Mutating a minibinder against an ABC transporter substrate-binding protein

The target was an ABC transporter substrate-binding protein from Alphaproteobacteria.

Target sequence: MFIYNKMLVPEAQQPKSFAQFANLAQENRARWRNKLTSYGAHNGGFGYSANFGFVQKHGDQAWEWFKQIAPAQPRWERSGGPMTEKVTSGEYAAGWFVSAITFWPRLNDPARARVLGWNFIEDGQLVILRGMAIPKGARNVNAAKLMLDYIASAEGQRAFGRGGLTPARPDIRPGEGIRHTFSSISEAVGGEKNIAFIDYNPAMLEQYQPFIDRWKQAYGVS

Starting binder: MKESFKKLLEVMIEVMQEFGDEDEGFSLIEKMIKYLERNGKKYEDVTDDDLVEIKKELEEFAS

The two are predicted to dock like this:
């Protein structure tokens, strides 16, 4: 999702789609120099997963959008906590591909809620399809299955939602500390066609180094 | 057993809120299981002291 400082970003410049965001970043590249933030694809698992999933959805168009953003010289963070805090303080004006689990809990603070805005990415909202799957070659598979079975239960998924993660179960709805579910996000962006699924398929693993190299070229990262 | 899973899930969520992200969850589960294995424990044997130690290990991994 996008996040932004409501005091620094006028309503007309608050991003709702990635296409709009790329144009806004290009048009405002001097004003927003070093003021935009996201995960680096080279900095950790979610940064890679988010960028790979978005490129899988949009192909070459995603790379063109990244090149439009690059002149603003974005700042790459390793985690969502620092991103959210620096957007709150005004060190950053806005961020993209921000993780829900790090953002929603911080929004529970009324002082942060007065400063922070957000939007889902209308043309490619990232959703993790199998983020809790057991990897091939994992050890202790039976013990892991027990924990995953609990997480998949209604009680586990409600705890997920209250914590700021996105419940996938159709019988769980927003409310009682749960901000959003997969169904409510899908509705907000106009249907599943506008979801960029993060799916841990073999291509994601096989293409890791070539993807990182291309991502660094697009953003001018050394 | 159910109470242990609830407490372990709460620890995992707290680490994810501070340091982690949505796609690290299995790695955190794996770390918790490795802790239990090293200490000769099953899920039902988890104590509050274990939860404190597990949280520290998860924070070090996620940070």
């Amino acid at each position: 999702m996008f996040i932004y400082n409501k005091m620094l970003v006028p309503e007309a410049q608050q991003p709702k789609s990635f296409a709009q965001f790329a144009n806004l970043a290009q048009e405002n590249r001097a004003r927003w120099r070093n003021k935009l933030t996201s995960y680096g694809a080279h900095n950790g698992g979610f940064g890679y997963s988010a960028n790979f999933g978005f490129v899988q959805k949009h192909g070459d168009q995603a790379w063109e959008w990244f090149k439009q953003i690059a002149p603003a010289q974005p700042r790459w963070e390793r985690s969502g906590g620092p991103m959210t805090e620096k957007v709150t303080s005004g060190e950053y004006a806005a961020g993209w591909f921000v993780s829900a689990i790090t953002f929603w809990p911080r929004l529970n603070d009324p002082a942060r809620a007065r400063v922070l805005g957000w939007n889902f990415i209308e043309d490619g909202q990232l959703v993790i399809l199998r983020g809790m799957a057991i990897p091939k070659g994992a050890r202790n598979v039976n013990a892991a299955k027990l924990m995953l079975d609990y997480i998949a239960s209604a009680e586990g998924q409600r705890a997920f939602g209250r914590g700021g993660l996105t419940p996938a179960r159709p019988d769980i709805r927003p409310g009682e500390g749960i901000r959003h579910t997969f169904s409510s996000i899908s509705e907000a962006v106009g249907g599943e066609k506008n979801i960029a699924f993060i799916d841990y398929n073999p291509a994601m693993l096989e293409q890791y180094q070539p993807f990182i190299d291309r991502w660094k070229q697009a953003y001018g990262v050394s | 057993m159910k109470e242990s899973f609830k407490k372990l899930l709460e620890v995992m969520i707290e680490v994810m809120q501070e340091f982690g992200d949505e796609d690290e969850g299995f790695s955190l589960i794996e770390k918790m299981i490795k802790y239990l294995e090293r200490n000769g424990k099953k899920y039902e044997d988890v104590t509050d002291d274990d939860l404190v130690e597990i949280k520290k290990e998860l924070e070090e991994f996620a940070s």

All structures here were computer models, and all binding outcomes were predicted from them rather than measured.

The first trial, Leu8Phe+Glu37Lys, changed a residue in the binder's first helix that grazed target Met147 and one in its second helix that grazed target Asn140. The variant ranked far lower than the start and could not be placed reliably on the target. Such faint original contacts did not explain the drop.

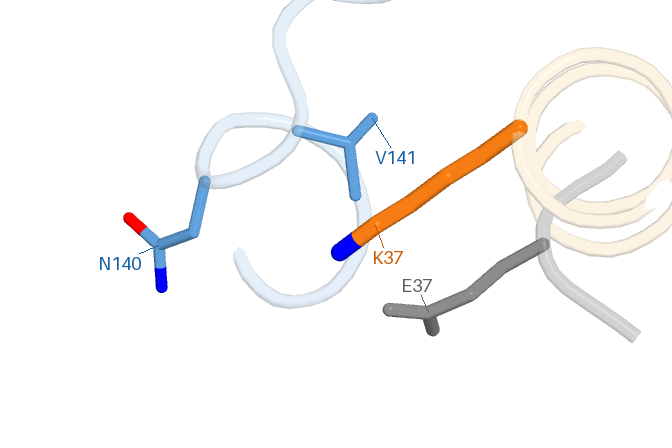
Glu37Lys near target Asn140 and Val141, with the old side chain in gray, the new one in orange and target residues in blue. Here and below, any dashes link polar atoms that lie close in one sampled model; the discussion ignores those that don't recur across predictions.

Trial 2 was Gln17Gly+Met32Ile+Ile33Val. In the first helix, Gln17 lay against target Ile101 and Pro105 and hydrogen-bonded to the backbone of target Gly163, while its own backbone bonded to target Arg106. In the second, Met32 brushed target Met147, and Ile33 met target Asn140, Ala143 and Ala144. A much weaker binder was expected, with no dependable model of the complex. Removing the glutamine side chain was a plausible cause, particularly as glycine also destabilizes helices.

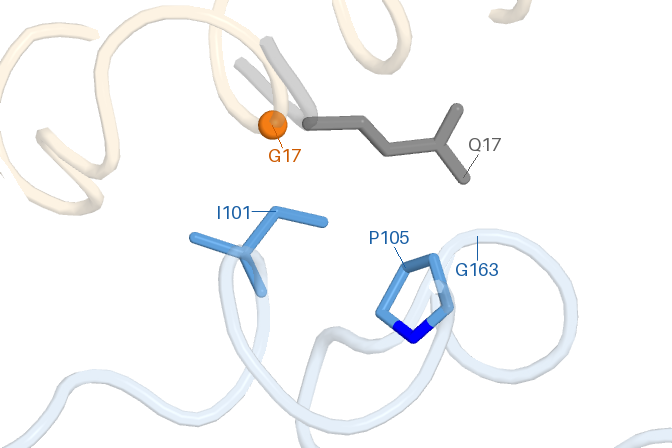
Gln17Gly beside target Ile101, Pro105 and Gly163.

Trial 3, Lys2Arg+Ile33Val+Lys34Asp, again shortened Ile33. Lys2 formed a salt bridge with target Glu155, and Lys34 had no lasting contact. This variant ranked higher and became the running best. Arg2 only skimmed target Tyr150 and Glu155, and Val33 retained target Asn140 and Ala143. Asp34 gained a salt bridge to target Arg139 and a hydrogen bond to Asn140. Placing an acid beside that positively charged loop probably helped, although it was not tested alone.

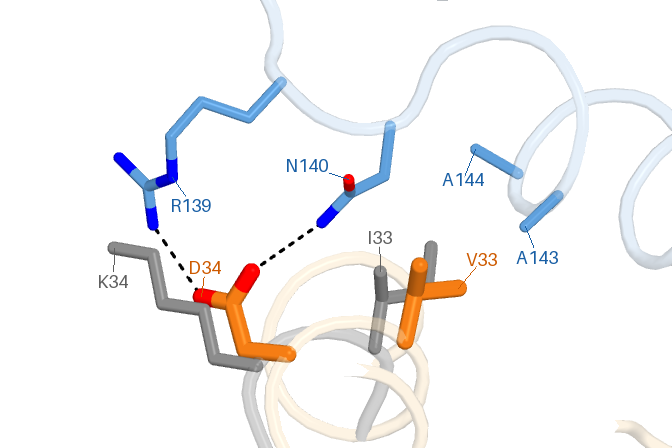
Ile33Val+Lys34Asp with target Arg139, Asn140, Ala143 and Ala144.

Trial 4, Gln17Leu+Tyr43Phe, replaced the glutamine bonded to target Gly163 and a loop tyrosine that contacted target Ala143 and Leu146 and hydrogen-bonded to the Ala143 backbone. It ranked far below the running best. No trustworthy binding arrangement emerged, perhaps because neither new side chain could form a hydrogen bond.

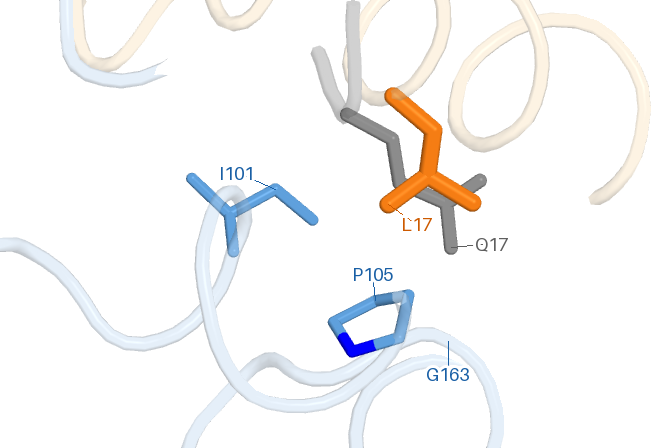
Gln17Leu beside target Ile101, Pro105 and Gly163.

Trial 5 combined Leu9Trp+Ile13Phe+Glu22Ala. From the first helix, Leu9 nestled among target Met147, Tyr150, Ile151, Gly156 and Phe160, and Ile13 met target Ala159 and Phe160. The binder's loop residue Glu22 rested on target Ile101, Ile128 and Leu165. The expected result was a far weaker binder, and its position was uncertain. The aromatic rings may have overfilled a surface already fitted by aliphatic side chains.

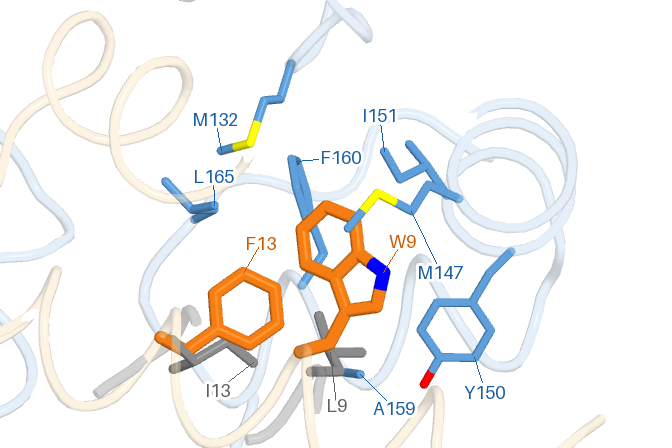
Leu9Trp+Ile13Phe among target Met147, Tyr150, Ile151, Ala159 and Phe160.

In trial 6, Glu22Asp+Glu37Ala shortened the same loop glutamate and removed Glu37, which by then hydrogen-bonded to target Asn140. The variant was expected to be a stronger binder, and both mutations were kept. Asp22 merely grazed target Phe46, Ala37 grazed target Asn140, and binder Met32 settled against target Met147. The contacts offered little explanation, though withdrawing a charge from hydrophobic surroundings may have helped.

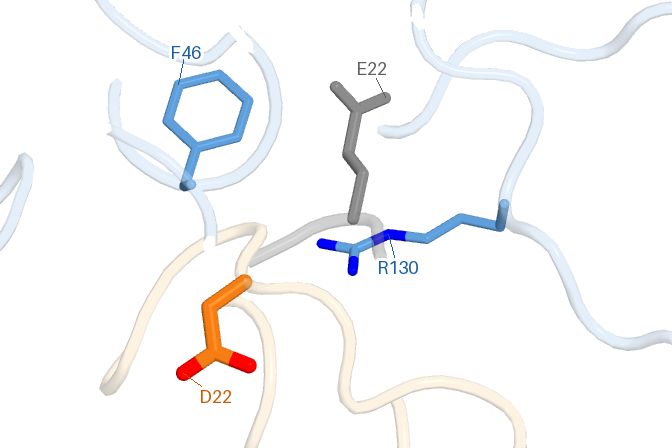
Glu22Asp near target Phe46 and Arg130, with the old binder laid onto the new pose.

Trial 7 was Leu8Asn+Phe26Met+Met32Gln. Leu8 lightly touched target Met147, Met32 pressed against it, and Phe26, in the second helix, covered target Ile134, Pro135, Ala138 and Ala144. The ranking was lower. Met26 reached target Pro135 and Leu148, Asn8 and Gln32 only brushed target Met147, and binder Tyr43 lost its hydrogen bond. Polar amides probably suited the greasy methionine poorly, and losing the ring may have added to the cost.

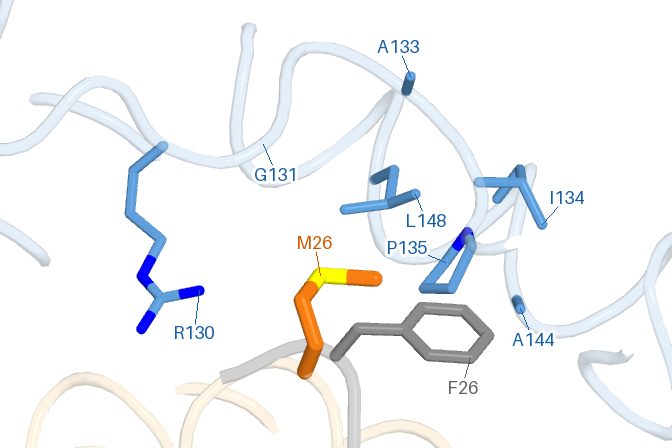
Phe26Met near target Ile134, Pro135, Ala144 and Leu148.

Trial 8, Phe26Met+Ile29Ala+Glu30Arg, repeated the ring replacement. Further along that helix, Ile29 contacted target Ala144, Met147, Leu148 and Ile151, and Glu30 skimmed target Ala138 and Arg139. This design ranked much lower. Met26 met only target Met132, Ala29 scarcely reached target Ile151, and Arg30 leaned on target Pro135. Shrinking neighboring hydrophobic residues likely hollowed out the interface.

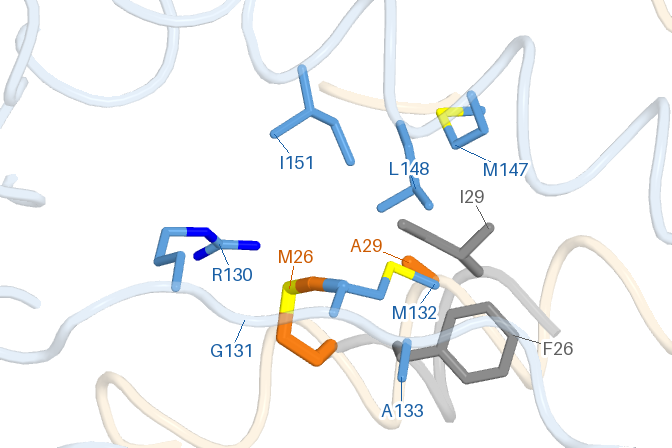
Phe26Met+Ile29Ala near target Met132, Met147, Leu148 and Ile151.

Trial 9 introduced Phe5Pro+Asp23Glu+Met32Tyr. Phe5, in the first helix, lay across target Leu146, Met147 and Tyr150. The loop residue Asp23 hydrogen-bonded to target Ser49, and Met32 adjoined target Met147. A far weaker binder was expected, and modeling gave no convincing complex. Proline may have disrupted the helix, but the other mutations could also have contributed.

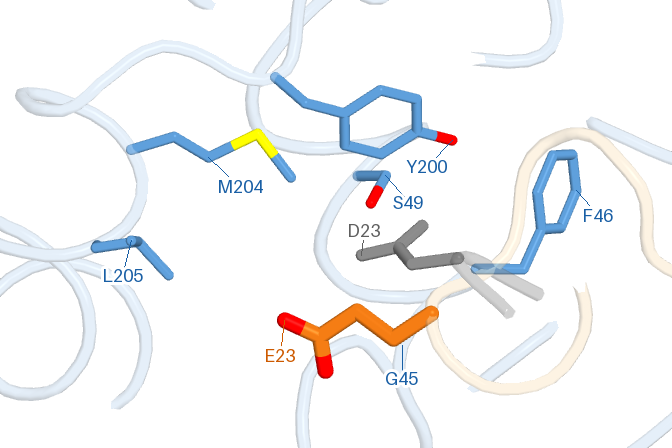
Asp23Glu near target Phe46, Ser49 and Tyr200, with the variant laid onto the earlier design's pose.

Trial 10, Leu8Ile+Asp22Ser+Tyr43Ser, altered light contacts with target Met147 and Phe46, respectively, and the tyrosine's hold on target Ala143 and Leu146. It fell far down the ranking. Ile8 lay against target Met147, but neither serine held a contact. The binder shifted, and its Phe26 left target Ile134, Pro135 and Ala138. Serine was presumably too short to replace the tyrosine as an anchor.

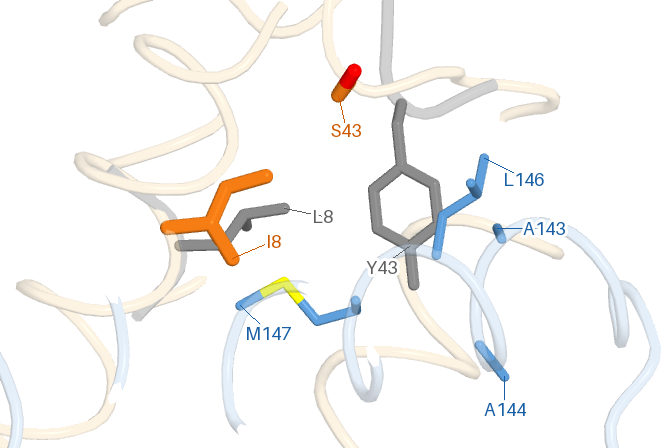
Tyr43Ser+Leu8Ile with target Ala143, Ala144, Leu146 and Met147.

Trial 11 was Gly20Glu+Asp34Asn. Gly20, in the binder's loop, brushed target Ile101 and Thr102, while Asp34 engaged target Arg139 and Asn140. The variant was expected to be a weaker binder. Glu20 gained contacts with target Ser79 and Thr102 and bonded to the target's Gly80 backbone. Asn34 kept the hydrogen bond but lost the salt bridge, suggesting that the charge mattered, although the loop may also have needed glycine's flexibility.

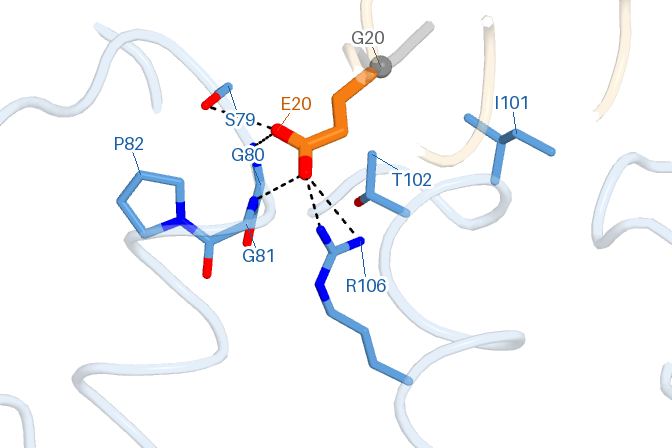
Gly20Glu near target Ser79, Gly80, Ile101 and Thr102.

In trial 12, Arg2Lys+Gln17Arg, Arg2 was by then salt-bridged to target Glu155, and Gln17 retained its original contacts. The design ranked far lower. Lys2 preserved the bridge. Arg17 touched target Pro105 and still bonded to target Gly163, but lost target Ile101 and the backbone link to target Arg106. This pointed to position 17, where a longer, positive side chain probably fitted poorly.

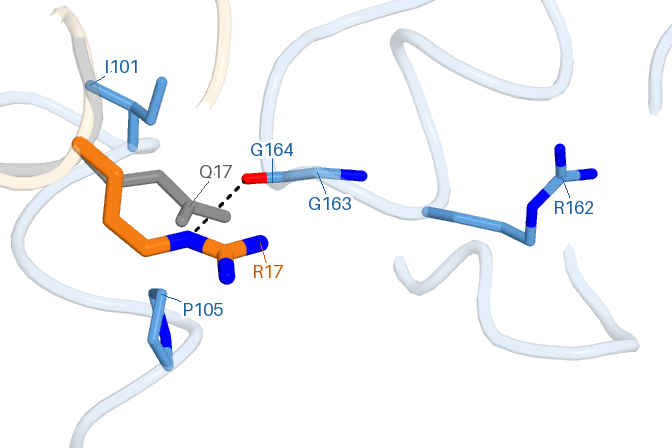
Gln17Arg beside target Ile101, Pro105 and Gly163.

Trial 13, Phe5Leu+Gly25Val, changed the ring lying on target Leu146, Met147 and Tyr150 and a second-helix glycine that skimmed target Arg130 and Met132. It ranked higher and became the running best. Leu5 kept target Met147 and Tyr150, while Val25 reached target Phe160. Binder Met1 and Lys6 gained target Leu146 and Tyr150, respectively, and binder Asp22 bonded to the target's Ala100 backbone. Valine plausibly filled a hydrophobic gap, though its effect was not isolated.

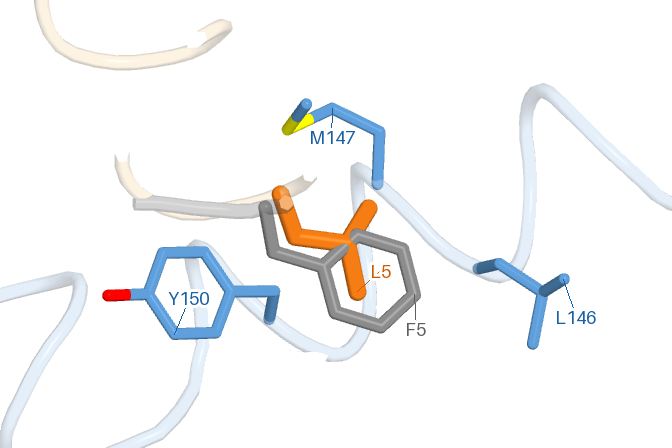
Phe5Leu against target Leu146, Met147 and Tyr150.

Trial 14, Leu5Ile+Val25Ala, revisited both positions, with their contacts to target Met147, Tyr150 and Phe160. A weaker binder was expected. Ile5 kept the leucine's partners and added target Leu146, whereas Ala25 had no stable contact, consistent with a need for some bulk at position 25.

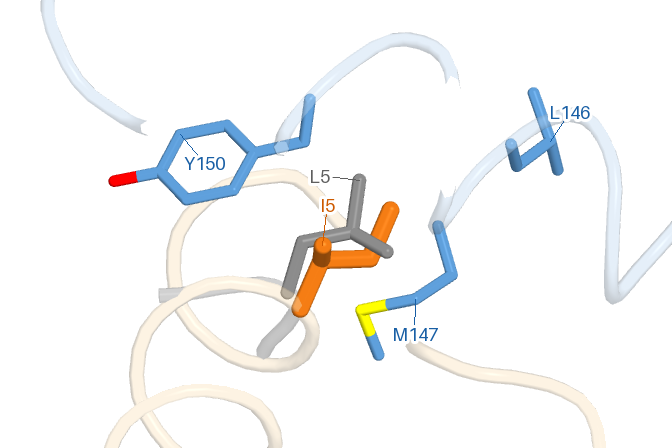
Leu5Ile against target Leu146, Met147 and Tyr150.

Trial 15 was Ile29Phe+Tyr43His. Ile29 sat against target Ala144, Met147 and Leu148, and Tyr43 held target Ala143 and Leu146. The variant ranked much lower. Phe29 additionally reached target Met132 and Ile151, but binder Phe26 lost target Leu148, and His43 retained only target Leu146. Crowding or the missing hydrogen bond to target Ala143 may have outweighed the extra contacts.

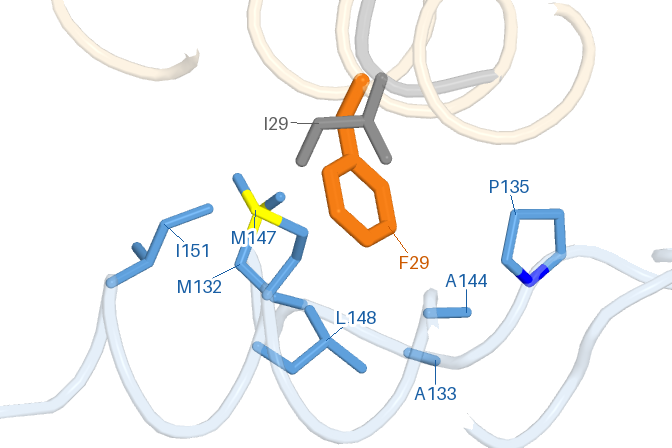
Ile29Phe among target Met132, Ala144, Met147, Leu148 and Ile151.

Trial 16, Arg2Trp+Gln17Glu, replaced the partner of target Glu155 and the amide bonded to target Gly163. The design was expected to be a far weaker binder. Trp2 lay on target Tyr150 with no salt bridge. Glu17 kept target Ile101 and Pro105 but lost the bonds to Gly163 and Arg106. Glutamate resembles glutamine in shape but lacks its hydrogen-bond donor, which may explain part of the decline.

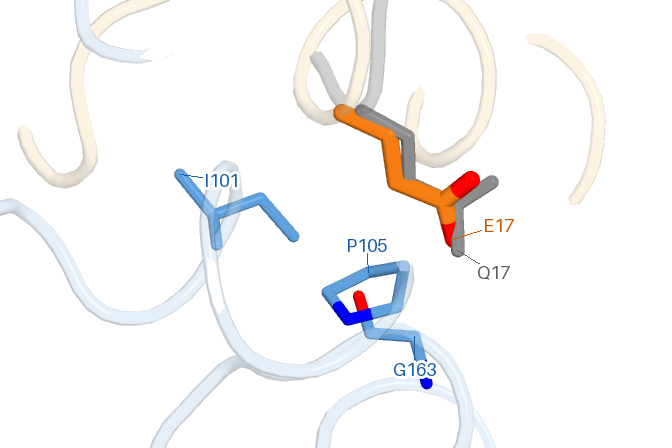
Gln17Glu beside target Ile101, Pro105 and Gly163.

Trial 17 was Leu5Met+Asp21Trp. Leu5 contacted target Met147 and Tyr150, while the loop residue Asp21 hydrogen-bonded to target Tyr39 and rested on target Phe46. It ranked lower. Met5 added target Leu146, but Trp21 only grazed target Ile101, and binder Gln17 lost its link to target Arg106. The bulky ring probably unsettled a loop suited to small polar residues.

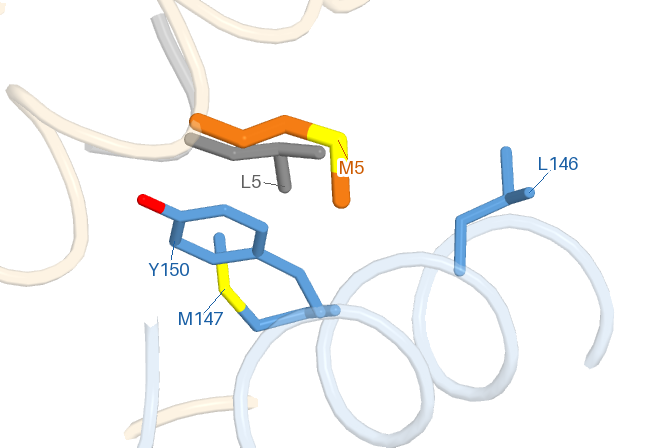
Leu5Met against target Leu146, Met147 and Tyr150.

The best design overall came from trial 13 and carried Lys2Arg+Phe5Leu+Glu22Asp+Gly25Val+Ile33Val+Lys34Asp+Glu37Ala. It ranked far higher than the start, and its interface was modeled with confidence.

Final binder: MRESLKKLLEVMIEVMQEFGDDDEVFSLIEKMVDYLARNGKKYEDVTDDDLVEIKKELEEFAS

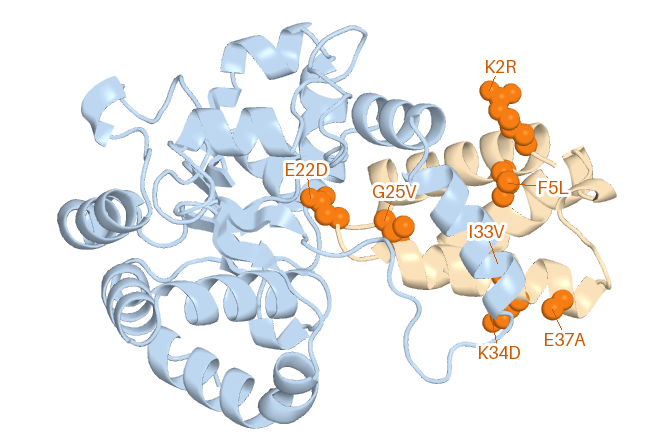
The whole final complex, with the target in pale blue, the binder in pale orange and side chains that differ from the start as orange spheres.

The predictions favored a hydrophobic center of closely fitted side chains. Binder Leu5, Leu9, Ile13, Val25, Ile29 and Met32 covered the target surface around Met147, Leu148, Tyr150 and Phe160, with binder Phe26 beside target Ile134 and Pro135. Around this center, they favored specific polar partners: a positive residue at binder position 2 for target Glu155, Gln17 for target Gly163, Asp34 for target Arg139 and Asn140, and Tyr43 for target Ala143. Short acids at binder positions 21 to 23 supplied hydrogen bonds to target Tyr39, Ser49, Tyr200 and the backbone of Ala100 and Ile101.

The predictions disfavored designs with aromatic rings at binder positions 9, 13, 21 or 29, alanine at 25 or 29, methionine at 26, proline in the first helix, or any tested replacement of Gln17 or Tyr43. Because mutations always came in combination, these preferences remained inferences, and added contacts alone did not ensure a higher rank.